# Fitting an antibody to a charged helical surface of NusA

How does a protein grip a surface that is already comfortable in water? Charged side chains must shed water to enter an interface, and they need partners that repay the cost. Our site, on the probable transcription termination protein NusA from *Halococcus morrhuae*, mixes acids, bases and leucines across helices and loops.

Target sequence: MRVTLSDTALRHIALFEDVTGASAVDCLVDDDRVCFLVATGEMSDAIGPDGTTVEQVEERLDKRVSLVENADTAELFVANALAPAVVHNVTISENASTVAYAEVDRADTGVAIGRDGETIETARRLAERQFDIDDIELA

Starting antibody Fv, VH and VL: VH: EVQLVQSGAEVKKPGSSVKVSCKASGGTFSRYAIGWVRQAPGQGLEWMGGIIPILGRADYAQKFQGRVTITADESTTTAYMELSGLTSDDTAVYYCARDYYGSGFDYWGQGTTVTVSS VL: EIVLTQSPDFQSVTPKEKVTITCRASQRIGKYLHWYQQKPDQPPKLLIKYASQSISGVPSRFSGSGSGTDFTLTINGLEAEDAGTYYCHQSYSLPWTFGPGTKVDIK

Predicted structure:
């Protein structure tokens, strides 16, 4: 999958990779936050001991940082993007549009949405960019 | 500017406990870790543990696990370190220091001398 | 637990000369290594963070380098006020640890 990265996203990825030693596949940049899509199997390097590595990225960027682990399939990708919410199943529907239906544990619906909808909106943006998924619906 | 002010020196008997306070001012309290580092006479620096106030969870060096309790009060911007079961080996200067996620301790308290003697 | 060692234990140096202090970690720690200066009866003072990053208010004669396991603090043009003990500190893995210190005196 090929995605277009802004000059700002490229600079943030370079800083992320220098600080963490992990690879970022994508980067979403907002006014007050940045989200990195981390290469599969590299989340522990990105987070670092007790979260200290990702927190150093936050300091250098002066923004909140969130991390999503990349995946080879759309279903696993959507589940990863909603972490730490428990996702029991993801079904992809390809009718007029492509929609991922995520069956989230009832107790975790709020976690999957996130504060001000930030988690679900981030998940939607990454899923569109990486898998051409038009929307994510919580079941 | 950022300032950390610690409680005064203490003299303690073996087996007792000590609680040192660290009052922060002049900066953000809730998101910066307050770490505790001690230094025995003529010795180097030893990290004991720390807390990030907004998260409310403390981390401790294994050596002190079970004897040290680190807490924070956001309303007074004060962190506390309590060390129990004191022995003469605990005689030291105890520092609090501010850290942002492992970036180094940028501001330090003046130190609190704790002397343990019978 | 990550052990930090420092060399030398002690240095007596003529003013205006260059001082080099090394720190070695028992495992790779990337750039999670910080340097402090401590003068008698004072708390430590942060000089360099993340191996090489400058700190506002610290004289430019202080610089740091290294990554992985081998790190160096350099004082380029020692001043009398620089006498004290210098410590390295790793923040890669808990428990955080300090090196044993390098005492620098004016000759």
């Amino acid at each position: 999958m090929r995605v277009t990265l802004s000059d700002t996203a490229l600079r943030h990825i370079a800083l992320f990779e220098d600080v963490t030693g992990a690879s970022a596949v994508d980067c979403l940049v907002d006014d007050d936050r940045v989200c990195f899509l981390v290469a599969t199997g590299e989340m522990s390097d990105a987070i670092g001991p007790d979260g200290t590595t990702v927190e150093q990225v936050e300091e250098r960027l002066d923004k909140r940082v969130s991390l999503v682990e990349n995946a080879d399939t759309a279903e696993l990708f959507v589940a990863n993007a909603l972490a730490p919410a428990v996702v029991h199943n993801v079904t992809i529907s390809e009718n007029a549009s492509t929609v991922a239906y995520a069956e989230v544990d009832r107790a975790d619906t709020g976690v999957a949405i996130g504060r001000d909808g930030e988690t679900i909106e981030t998940a939607r943006r990454l899923a569109e960019r990486q898998f051409d998924i038009d929307d994510i619906e919580l079941a | 500017e950022v300032q950390l002010v610690q409680s005064g020196a203490e003299v303690k008997k073996p087996g007792s406990s000590v609680k040192v306070s660290c009052k922060a001012s002049g900066g953000t309290f809730s998101r910066y870790a307050i770490g505790w580092v001690r230094q025995a006479p003529g010795q180097g620096l030893e990290w004991m543990g720390g807390i990030i106030p907004i998260l409310g969870r403390a981390d401790y060096a294994q050596k002190f696990q079970g004897r040290v309790t680190i807490t924070a009060d956001e309303s007074t911007t004060t962190a506390y370190m309590e060390l129990s079961g004191l022995t003469s080996d605990d005689t030291a200067v105890y520092y609090c220091a501010r850290d942002y996620y492992g970036s180094g301790f940028d501001y330090w308290g003046q130190g609190t001398t704790v002397t343990v003697s019978s | 637990e990550i052990v930090l060692t420092q060399s030398p234990d002690f240095q007596s140096v003529t003013p205006k000369e260059k001082v080099t202090i090394t720190c070695r970690a028992s495992q790779r720690i990337g750039k999670y290594l910080h340097w402090y200066q401590q003068k008698p009866d004072q708390p430590p003072k942060l000089l360099i963070k993340y191996a090489s990053q400058s700190i506002s208010g610290v004289p430019s004669r202080f610089s740091g380098s290294g990554s992985g396991t081998d790190f160096t603090l350099t004082i380029n043009g020692l001043e009398a006020e620089d006498a004290g003990t210098y410590y390295c500190h790793q923040s890669y893995s808990l428990p955080w640890t300090f090196g044993p210190g390098t005492k620098v005196d004016i000759k």

Every structure and effect described here is a computational prediction, not a measurement. Numbering runs sequentially along each chain, without an antibody numbering scheme. The starting design has no reliable placement on the target.

## 1. VL positions 31 and 53

Q: Is this binder improved by serine in place of VL Lys31 and glutamate in place of VL Gln53?

A: It appears not; predicted binding is equally poor. The substitutions make CDR-L1 and CDR-L2 more negative, but neither design docks convincingly, so we have no contacts to compare. We keep the starting design.

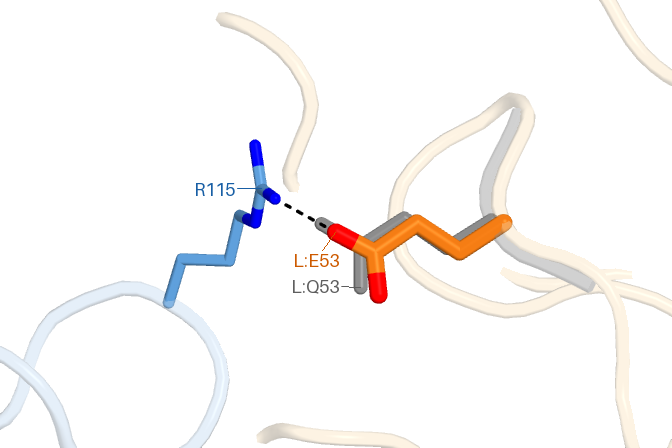
Glutamate in place of VL Gln53 with target Arg115, the old binder laid onto the new pose (old side chain gray, new orange, target blue). Here and below, any dashes link polar atoms that lie close in one sampled model; the text counts only contacts that most of the models share.

## 2. VH position 55 and VL position 31

Q: Does tryptophan in place of VH Leu55, with serine in place of VL Lys31, weaken binding?

A: No, predicted binding looks unaffected and remains poor. Tryptophan offers a broader hydrophobic face in CDR-H2, yet no dependable pose emerges. The starting design stays.

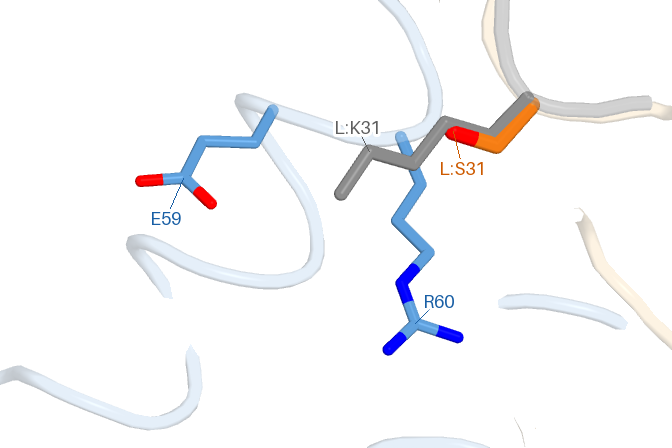
Serine in place of VL Lys31 with target Glu59 and Arg60, the old binder overlaid on the new pose.

## 3. VH positions 50 and 59, VL position 31

Q: Is a mutant worth synthesizing with glutamate in place of VH Gly50, lysine in place of VH Asp59 and serine in place of VL Lys31?

A: Probably not; computed binding looks unchanged. Adding an acid and reversing a charge in CDR-H2 leaves the placement uncertain, and we set the mutant aside.

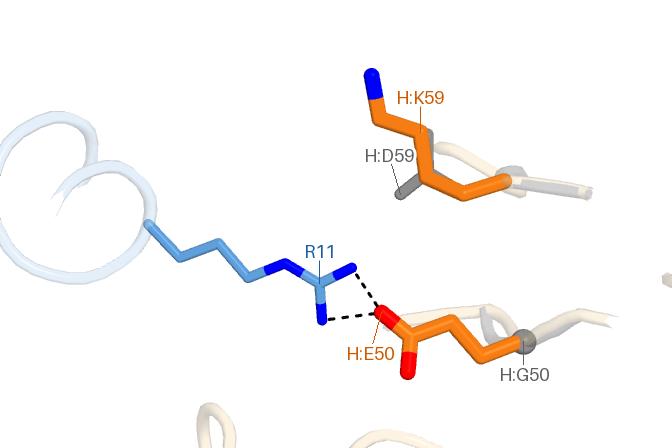
Glutamate in place of VH Gly50 and lysine in place of VH Asp59 with target Arg11, the old binder overlaid on the new pose.

## 4. VL positions 31 and 94

Q: Serine in place of VL Lys31 and histidine in place of VL Leu94: good idea or bad?

A: Neither, really; predicted binding stays poor. CDR-L1 loses a charge and CDR-L3 gains a polar ring, with no trustworthy pose. Despite the tie, this mutant becomes the best design so far, and both substitutions carry forward.

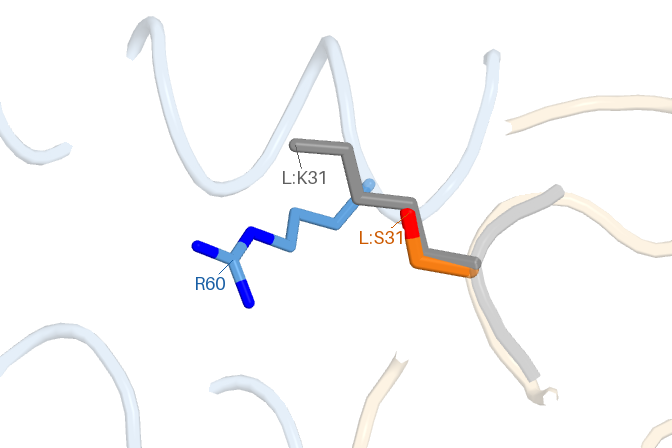
Serine in place of VL Lys31 with target Arg60, the old binder overlaid on the new pose.

## 5. VH position 33 and VL position 94

Q: Is the binder improved by glutamate in place of VH Ala33 and leucine in place of VL His94?

A: It appears not; the prediction is just as poor. An acid in CDR-H1 could in principle pair with a target arginine, but no credible complex forms. We keep neither substitution.

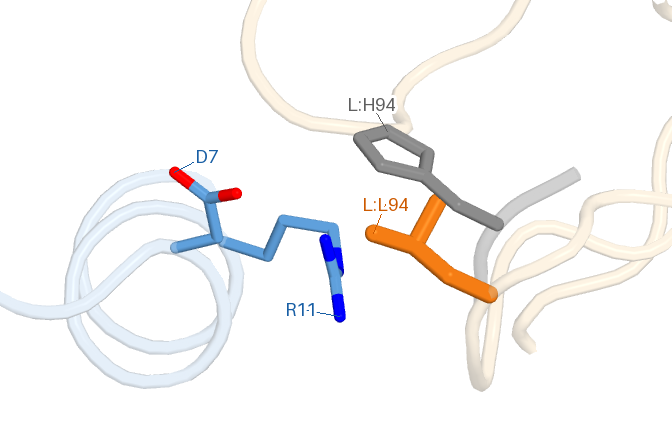
Leucine in place of VL His94, with target Asp7 and Arg11.

## 6. VH position 103 and VL position 94

Q: Does lysine in place of VH Ser103, with leucine in place of VL His94, weaken binding?

A: No, modelled binding stays at the same low level. Here CDR-H3 trades a small hydroxyl side chain for a long, positive one. The antibody's position remains unresolved, and the mutant is dropped.

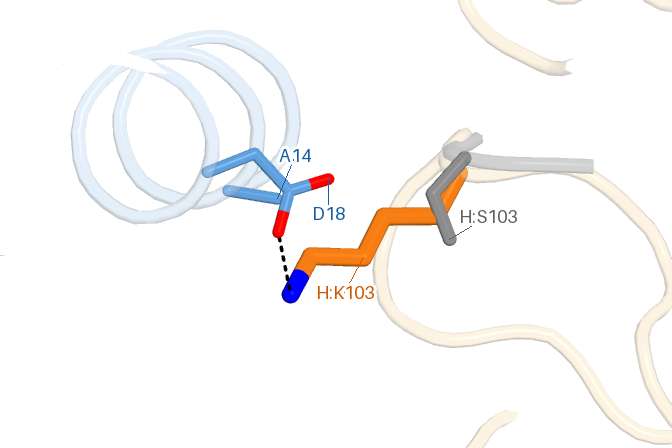
Lysine in place of VH Ser103, with target Ala14 and Asp18.

## 7. VH position 57 and VL position 94

Q: For tighter binding, is it worth putting tyrosine in place of VH Arg57 and leucine in place of VL His94?

A: Probably not; expected binding is equally weak. CDR-H2 exchanges a positive charge for an aromatic ring, but without a reliable pose we cannot say what either touches. Nothing carries forward.

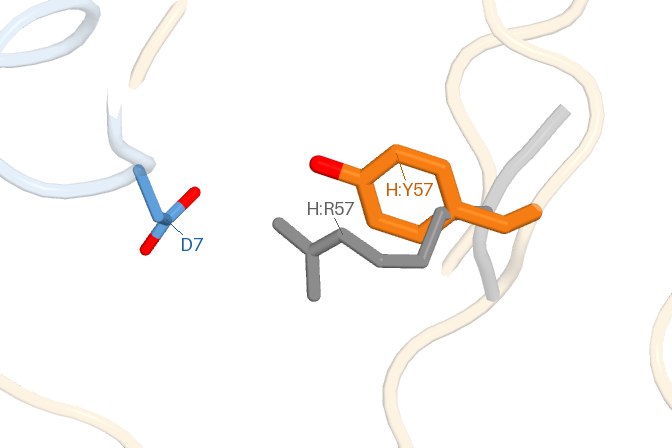
Tyrosine in place of VH Arg57, with target Asp7.

## 8. VH position 50 and VL position 94

Q: Phenylalanine in place of VH Gly50 and leucine in place of VL His94: good or bad for binding?

A: Neither; the prediction remains poor. A bulky ring now sits where CDR-H2 had no side chain, yet this more hydrophobic pair does not settle the docking. The best design so far stands.

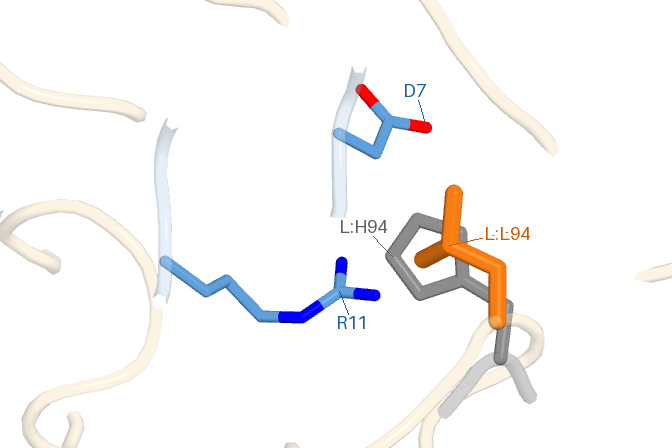
Leucine in place of VL His94, shown with target Asp7 and Arg11.

## 9. VL positions 93 and 94

Q: Is the binder improved by glutamate in place of VL Ser93 and leucine in place of VL His94?

A: Apparently not; computed binding is as poor as before. A more acidic CDR-L3 gives no interface we can interpret, so this mutant is also left behind.

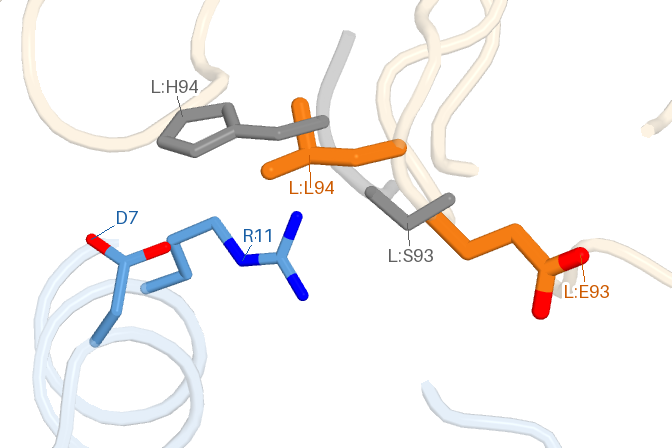
Glutamate in place of VL Ser93 and leucine in place of VL His94, with target Asp7 and Arg11.

## 10. VH positions 50 and 59, VL position 93

Q: Do tyrosine in place of VH Gly50, arginine in place of VH Asp59 and glutamate in place of VL Ser93 weaken binding?

A: No, they are predicted to strengthen it greatly. A well-defined pose now appears. In CDR-H2, VH Arg59 lies against target Asp7 and forms a salt bridge with it, while VH Tyr50 grazes target Asp7 and Arg11. In CDR-L3, VL Glu93 just reaches target Arg11.

Charge matching is a plausible reason, since an aspartate at VH 59 could repel the acid that arginine attracts. But lysine there does not rescue mutant 3, which has different companions, and no substitution is tested alone. All three enter the best design so far.

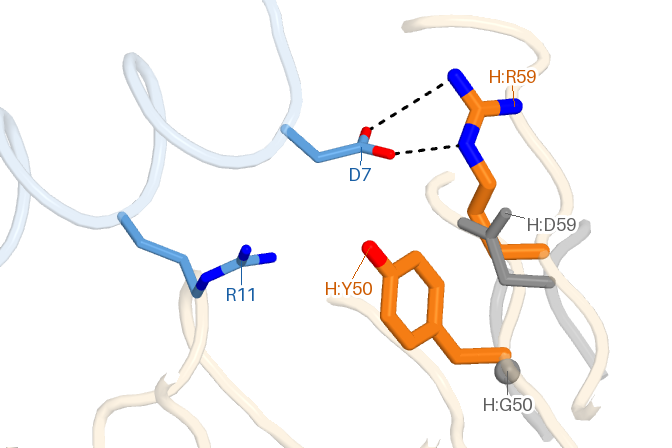
Arginine in place of VH Asp59 and tyrosine in place of VH Gly50, with target Asp7 and Arg11.

## 11. VH position 99 and VL position 94

Q: Is a mutant with glutamate in place of VH Asp99 and threonine in place of VL His94 worth synthesizing?

A: No, it is predicted to bind far worse, and the pose becomes unreliable again. Before the change, VL His94 rests on target Asp7 and hydrogen-bonds to target Arg11, whereas VH Asp99 in CDR-H3 has no lasting target contact. It is tempting to blame the lost histidine, but a longer acid could also disturb its own loop, and this pair cannot separate the effects. We discard both.

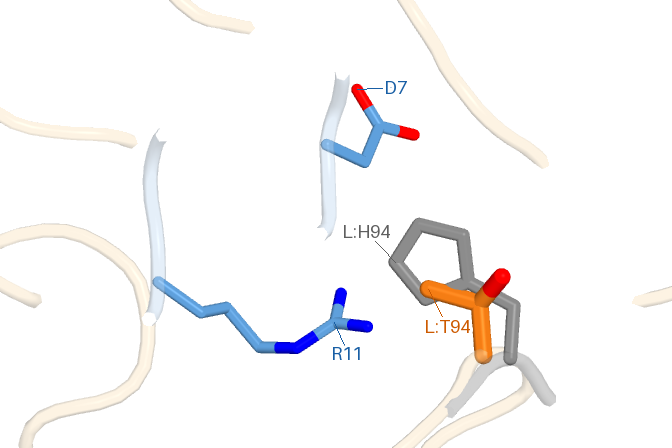
Threonine in place of VL His94, with target Asp7 and Arg11.

## 12. VH position 101

Q: Tryptophan in place of VH Tyr101: good idea or bad?

A: Bad idea; predicted binding drops sharply. Either ring in CDR-H3 sits against target Leu10 and Ala14, so the differences lie elsewhere. Hydrogen bonds appear from VH Tyr100 to target Glu17 and from VL Tyr50 to the backbone of target Leu15. Others vanish, from VL Tyr32 to the backbone of target His12 and from VL His94 to target Arg11.

Perhaps the larger ring shifts the whole interface, although these exchanges do not explain so large a loss. Tyrosine stays.

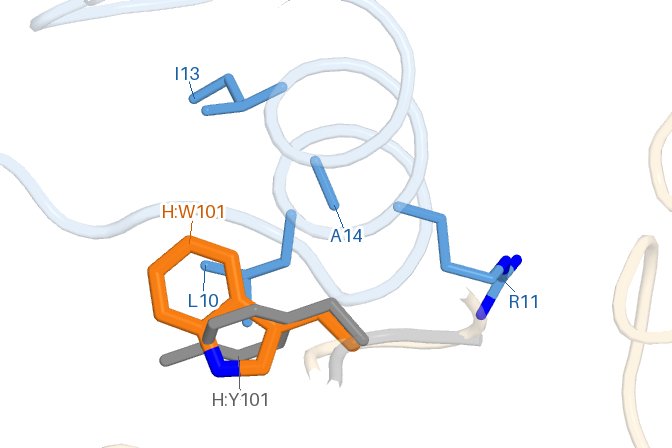
Tryptophan in place of VH Tyr101, with target Leu10, Arg11, Ile13 and Ala14.

## 13. VL positions 89 and 94

Q: Is the binder improved by glutamine in place of VL His89 and threonine in place of VL His94?

A: It appears not; predicted binding is about the same. Neither residue at VL 89, in CDR-L3, holds a target contact. VL Thr94 gives up histidine's interactions and only brushes target Arg11. VH Arg59 loses its packing on target Asp7, VH Tyr101 its packing on target Ala14, and VL Tyr32 its bond to the target His12 backbone.

A new hydrogen bond from VH Tyr50 to target Asp7 may compensate. The mutant is not kept, but it suggests that VL His94 is dispensable.

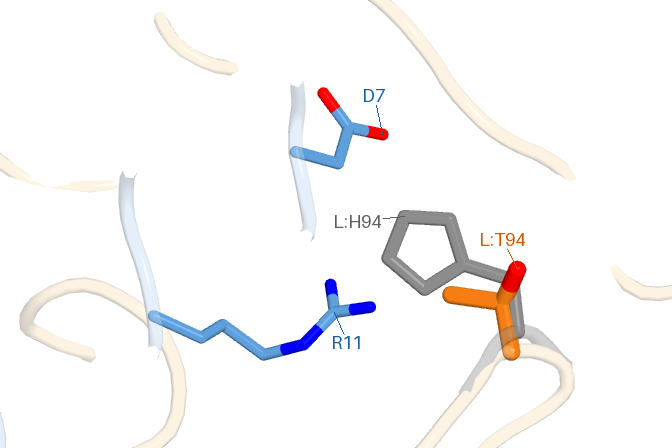
Threonine in place of VL His94, shown with target Asp7 and Arg11.

## 14. VL positions 52, 89 and 96

Q: Do aspartate in place of VL Ser52, glutamine in place of VL His89 and tyrosine in place of VL Trp96 weaken binding?

A: No, modelled binding strengthens. In CDR-L2, serine's hydrogen bond to target Arg60 becomes a salt bridge from VL Asp52. In CDR-L3, VL Tyr96 settles against target Arg11, which the larger tryptophan only skims. VL 89 still makes no steady contact.

Better engagement of both arginines plausibly outweighs the losses, namely VH Tyr101 packing on target Ala14 and the VL Tyr32 bond to the target His12 backbone. We cannot divide the credit, and all three substitutions join the best design so far.

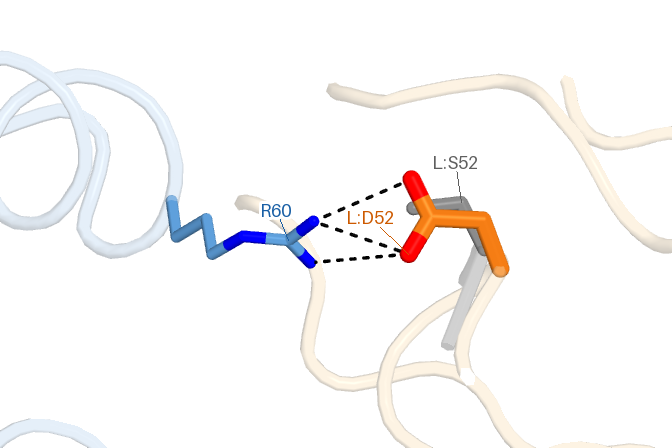
Aspartate in place of VL Ser52, with target Arg60.

## 15. VH position 33, VL positions 93 and 94

Q: Is it worth making a mutant with glutamine in place of VH Ala33, aspartate in place of VL Glu93 and threonine in place of VL His94?

A: Probably not; predicted binding looks unchanged. VL Asp93 turns glutamate's glancing contact with target Arg11 into a salt bridge. Meanwhile, VL Thr94 loses histidine's hydrogen bond to that arginine and its packing on target Asp7. VH 33 engages the target in neither form. Gain and loss may cancel, and we keep none of the three.

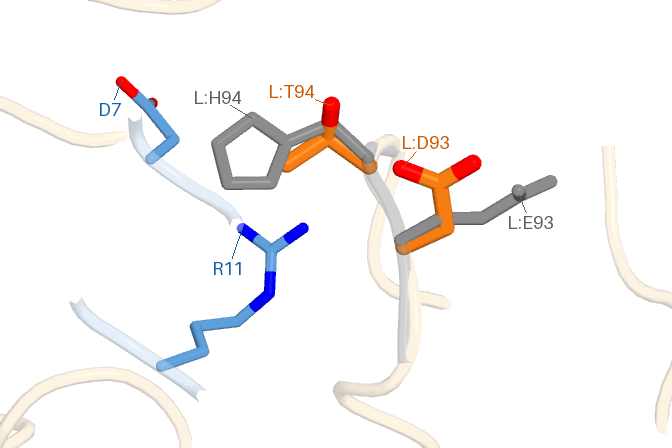
Threonine in place of VL His94 and aspartate in place of VL Glu93, with target Asp7 and Arg11.

## 16. VH positions 58 and 99

Q: Threonine in place of VH Ala58 and glutamate in place of VH Asp99: good idea or bad?

A: Neither, really; computed binding holds steady. These CDR-H2 and CDR-H3 positions make no persistent target contact before or after, and the mutant is not adopted. Notice that each substitution from mutant 11 is now seen to be tolerated in another setting. That collapse may depend on the combination or its background; the contacts do not explain it.

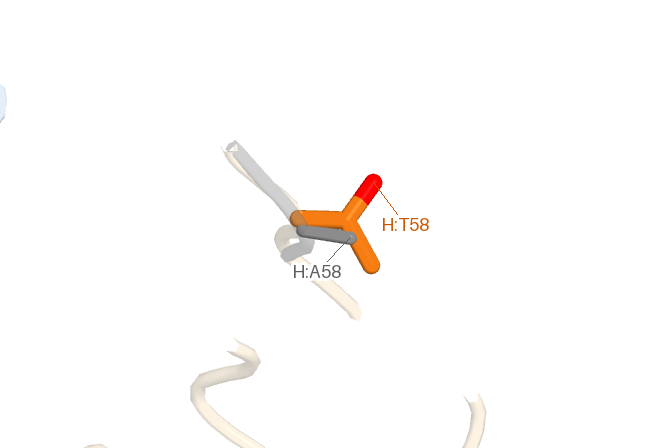
Threonine in place of VH Ala58, with no target residue close enough to draw.

## 17. VL position 94

Q: Is the binder improved by leucine in place of VL His94, on its own?

A: It appears so, though the predicted gain is slight. Leucine keeps the packing against target Asp7 and gives up the hydrogen bond to target Arg11. It may fit better or cost less to take out of water, since a hydrogen bond does not always repay the burial of a polar group. The original leucine returns to the best design so far.

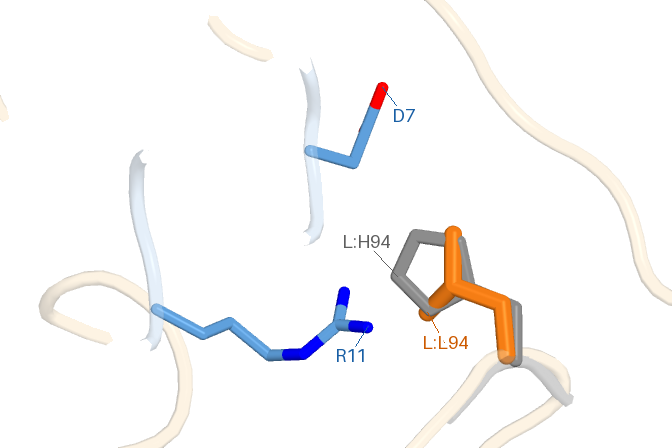
Leucine in place of VL His94, with target Asp7 and Arg11.

## 18. VH position 33, VL positions 89 and 93

Q: Do asparagine in place of VH Ala33, histidine in place of VL Gln89 and aspartate in place of VL Glu93 weaken binding?

A: No, predicted binding looks unaffected. VH 33 and VL 89 remain without stable target contacts. VL Asp93 again bridges to target Arg11, which glutamate touches only lightly, and again there is no net gain. Perhaps the bridge merely replaces interactions with water. We leave this mutant aside.

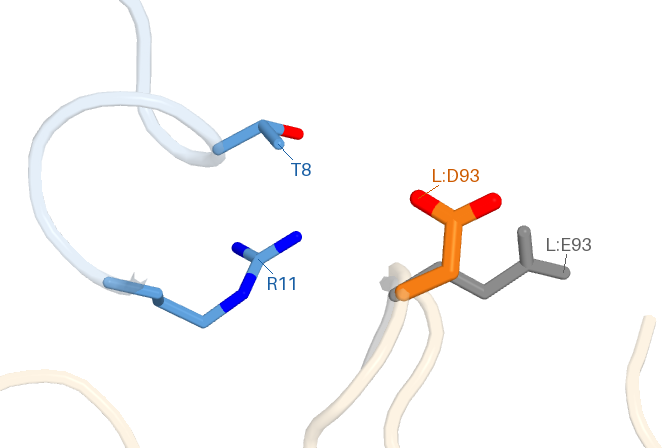
Aspartate in place of VL Glu93, with target Thr8 and Arg11.

## What this target wants from a binder

The overall best is mutant 17, which has a confidently modelled interface and is predicted to bind far better than the start. Its new residues are VH Tyr50 and Arg59, and VL Ser31, Asp52, Gln89, Glu93 and Tyr96.

Final sequence: VH: EVQLVQSGAEVKKPGSSVKVSCKASGGTFSRYAIGWVRQAPGQGLEWMGYIIPILGRARYAQKFQGRVTITADESTTTAYMELSGLTSDDTAVYYCARDYYGSGFDYWGQGTTVTVSS VL: EIVLTQSPDFQSVTPKEKVTITCRASQRIGSYLHWYQQKPDQPPKLLIKYADQSISGVPSRFSGSGSGTDFTLTINGLEAEDAGTYYCQQSYELPYTFGPGTKVDIK

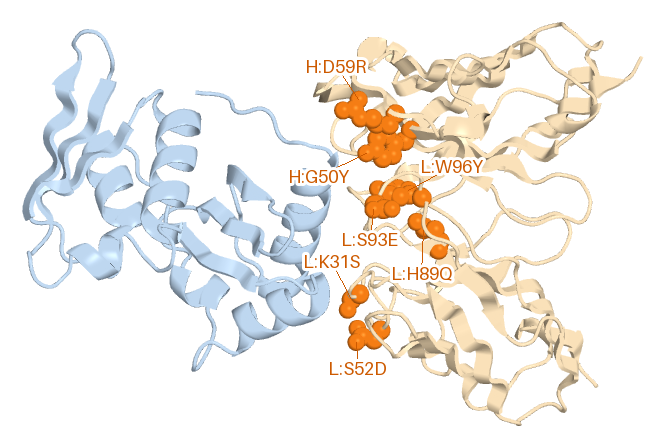
The final complex, with the target pale blue, the binder pale orange and side chains that differ from the start as orange spheres.

The predictions favor matching charges locally. Target Asp7 takes salt bridges from VH Arg57 and Arg59, a hydrogen bond from VH Tyr50 and packing from VL Leu94. Target Arg60 pairs with acidic VL Asp52 and lies against small VL Ser31. Target Asp18 meets VL Lys49, a framework residue, and VL Gln53, while target Asp62 pairs with VL Arg28.

Between these charges, the predictions favor tyrosines. VH Tyr100 and Tyr101 cover target Ala14 and Leu10, respectively, and VL Tyr50 covers target Leu15. VL Tyr32 spans target Arg11, His12, Leu15 and Leu61. Target Arg11 also rests against VL Tyr96 and hydrogen-bonds to the backbone of VL Ser91 and Tyr92. Many of these positions are never varied, so their importance is inferred from the structure.

The predictions argue against tryptophan at VH 101 and against combining VH Glu99 with VL Thr94, at least in the backgrounds tried. They show no benefit from mutants altered at VH 33 or 58, and they caution against assuming that an extra salt bridge or hydrogen bond will tighten binding.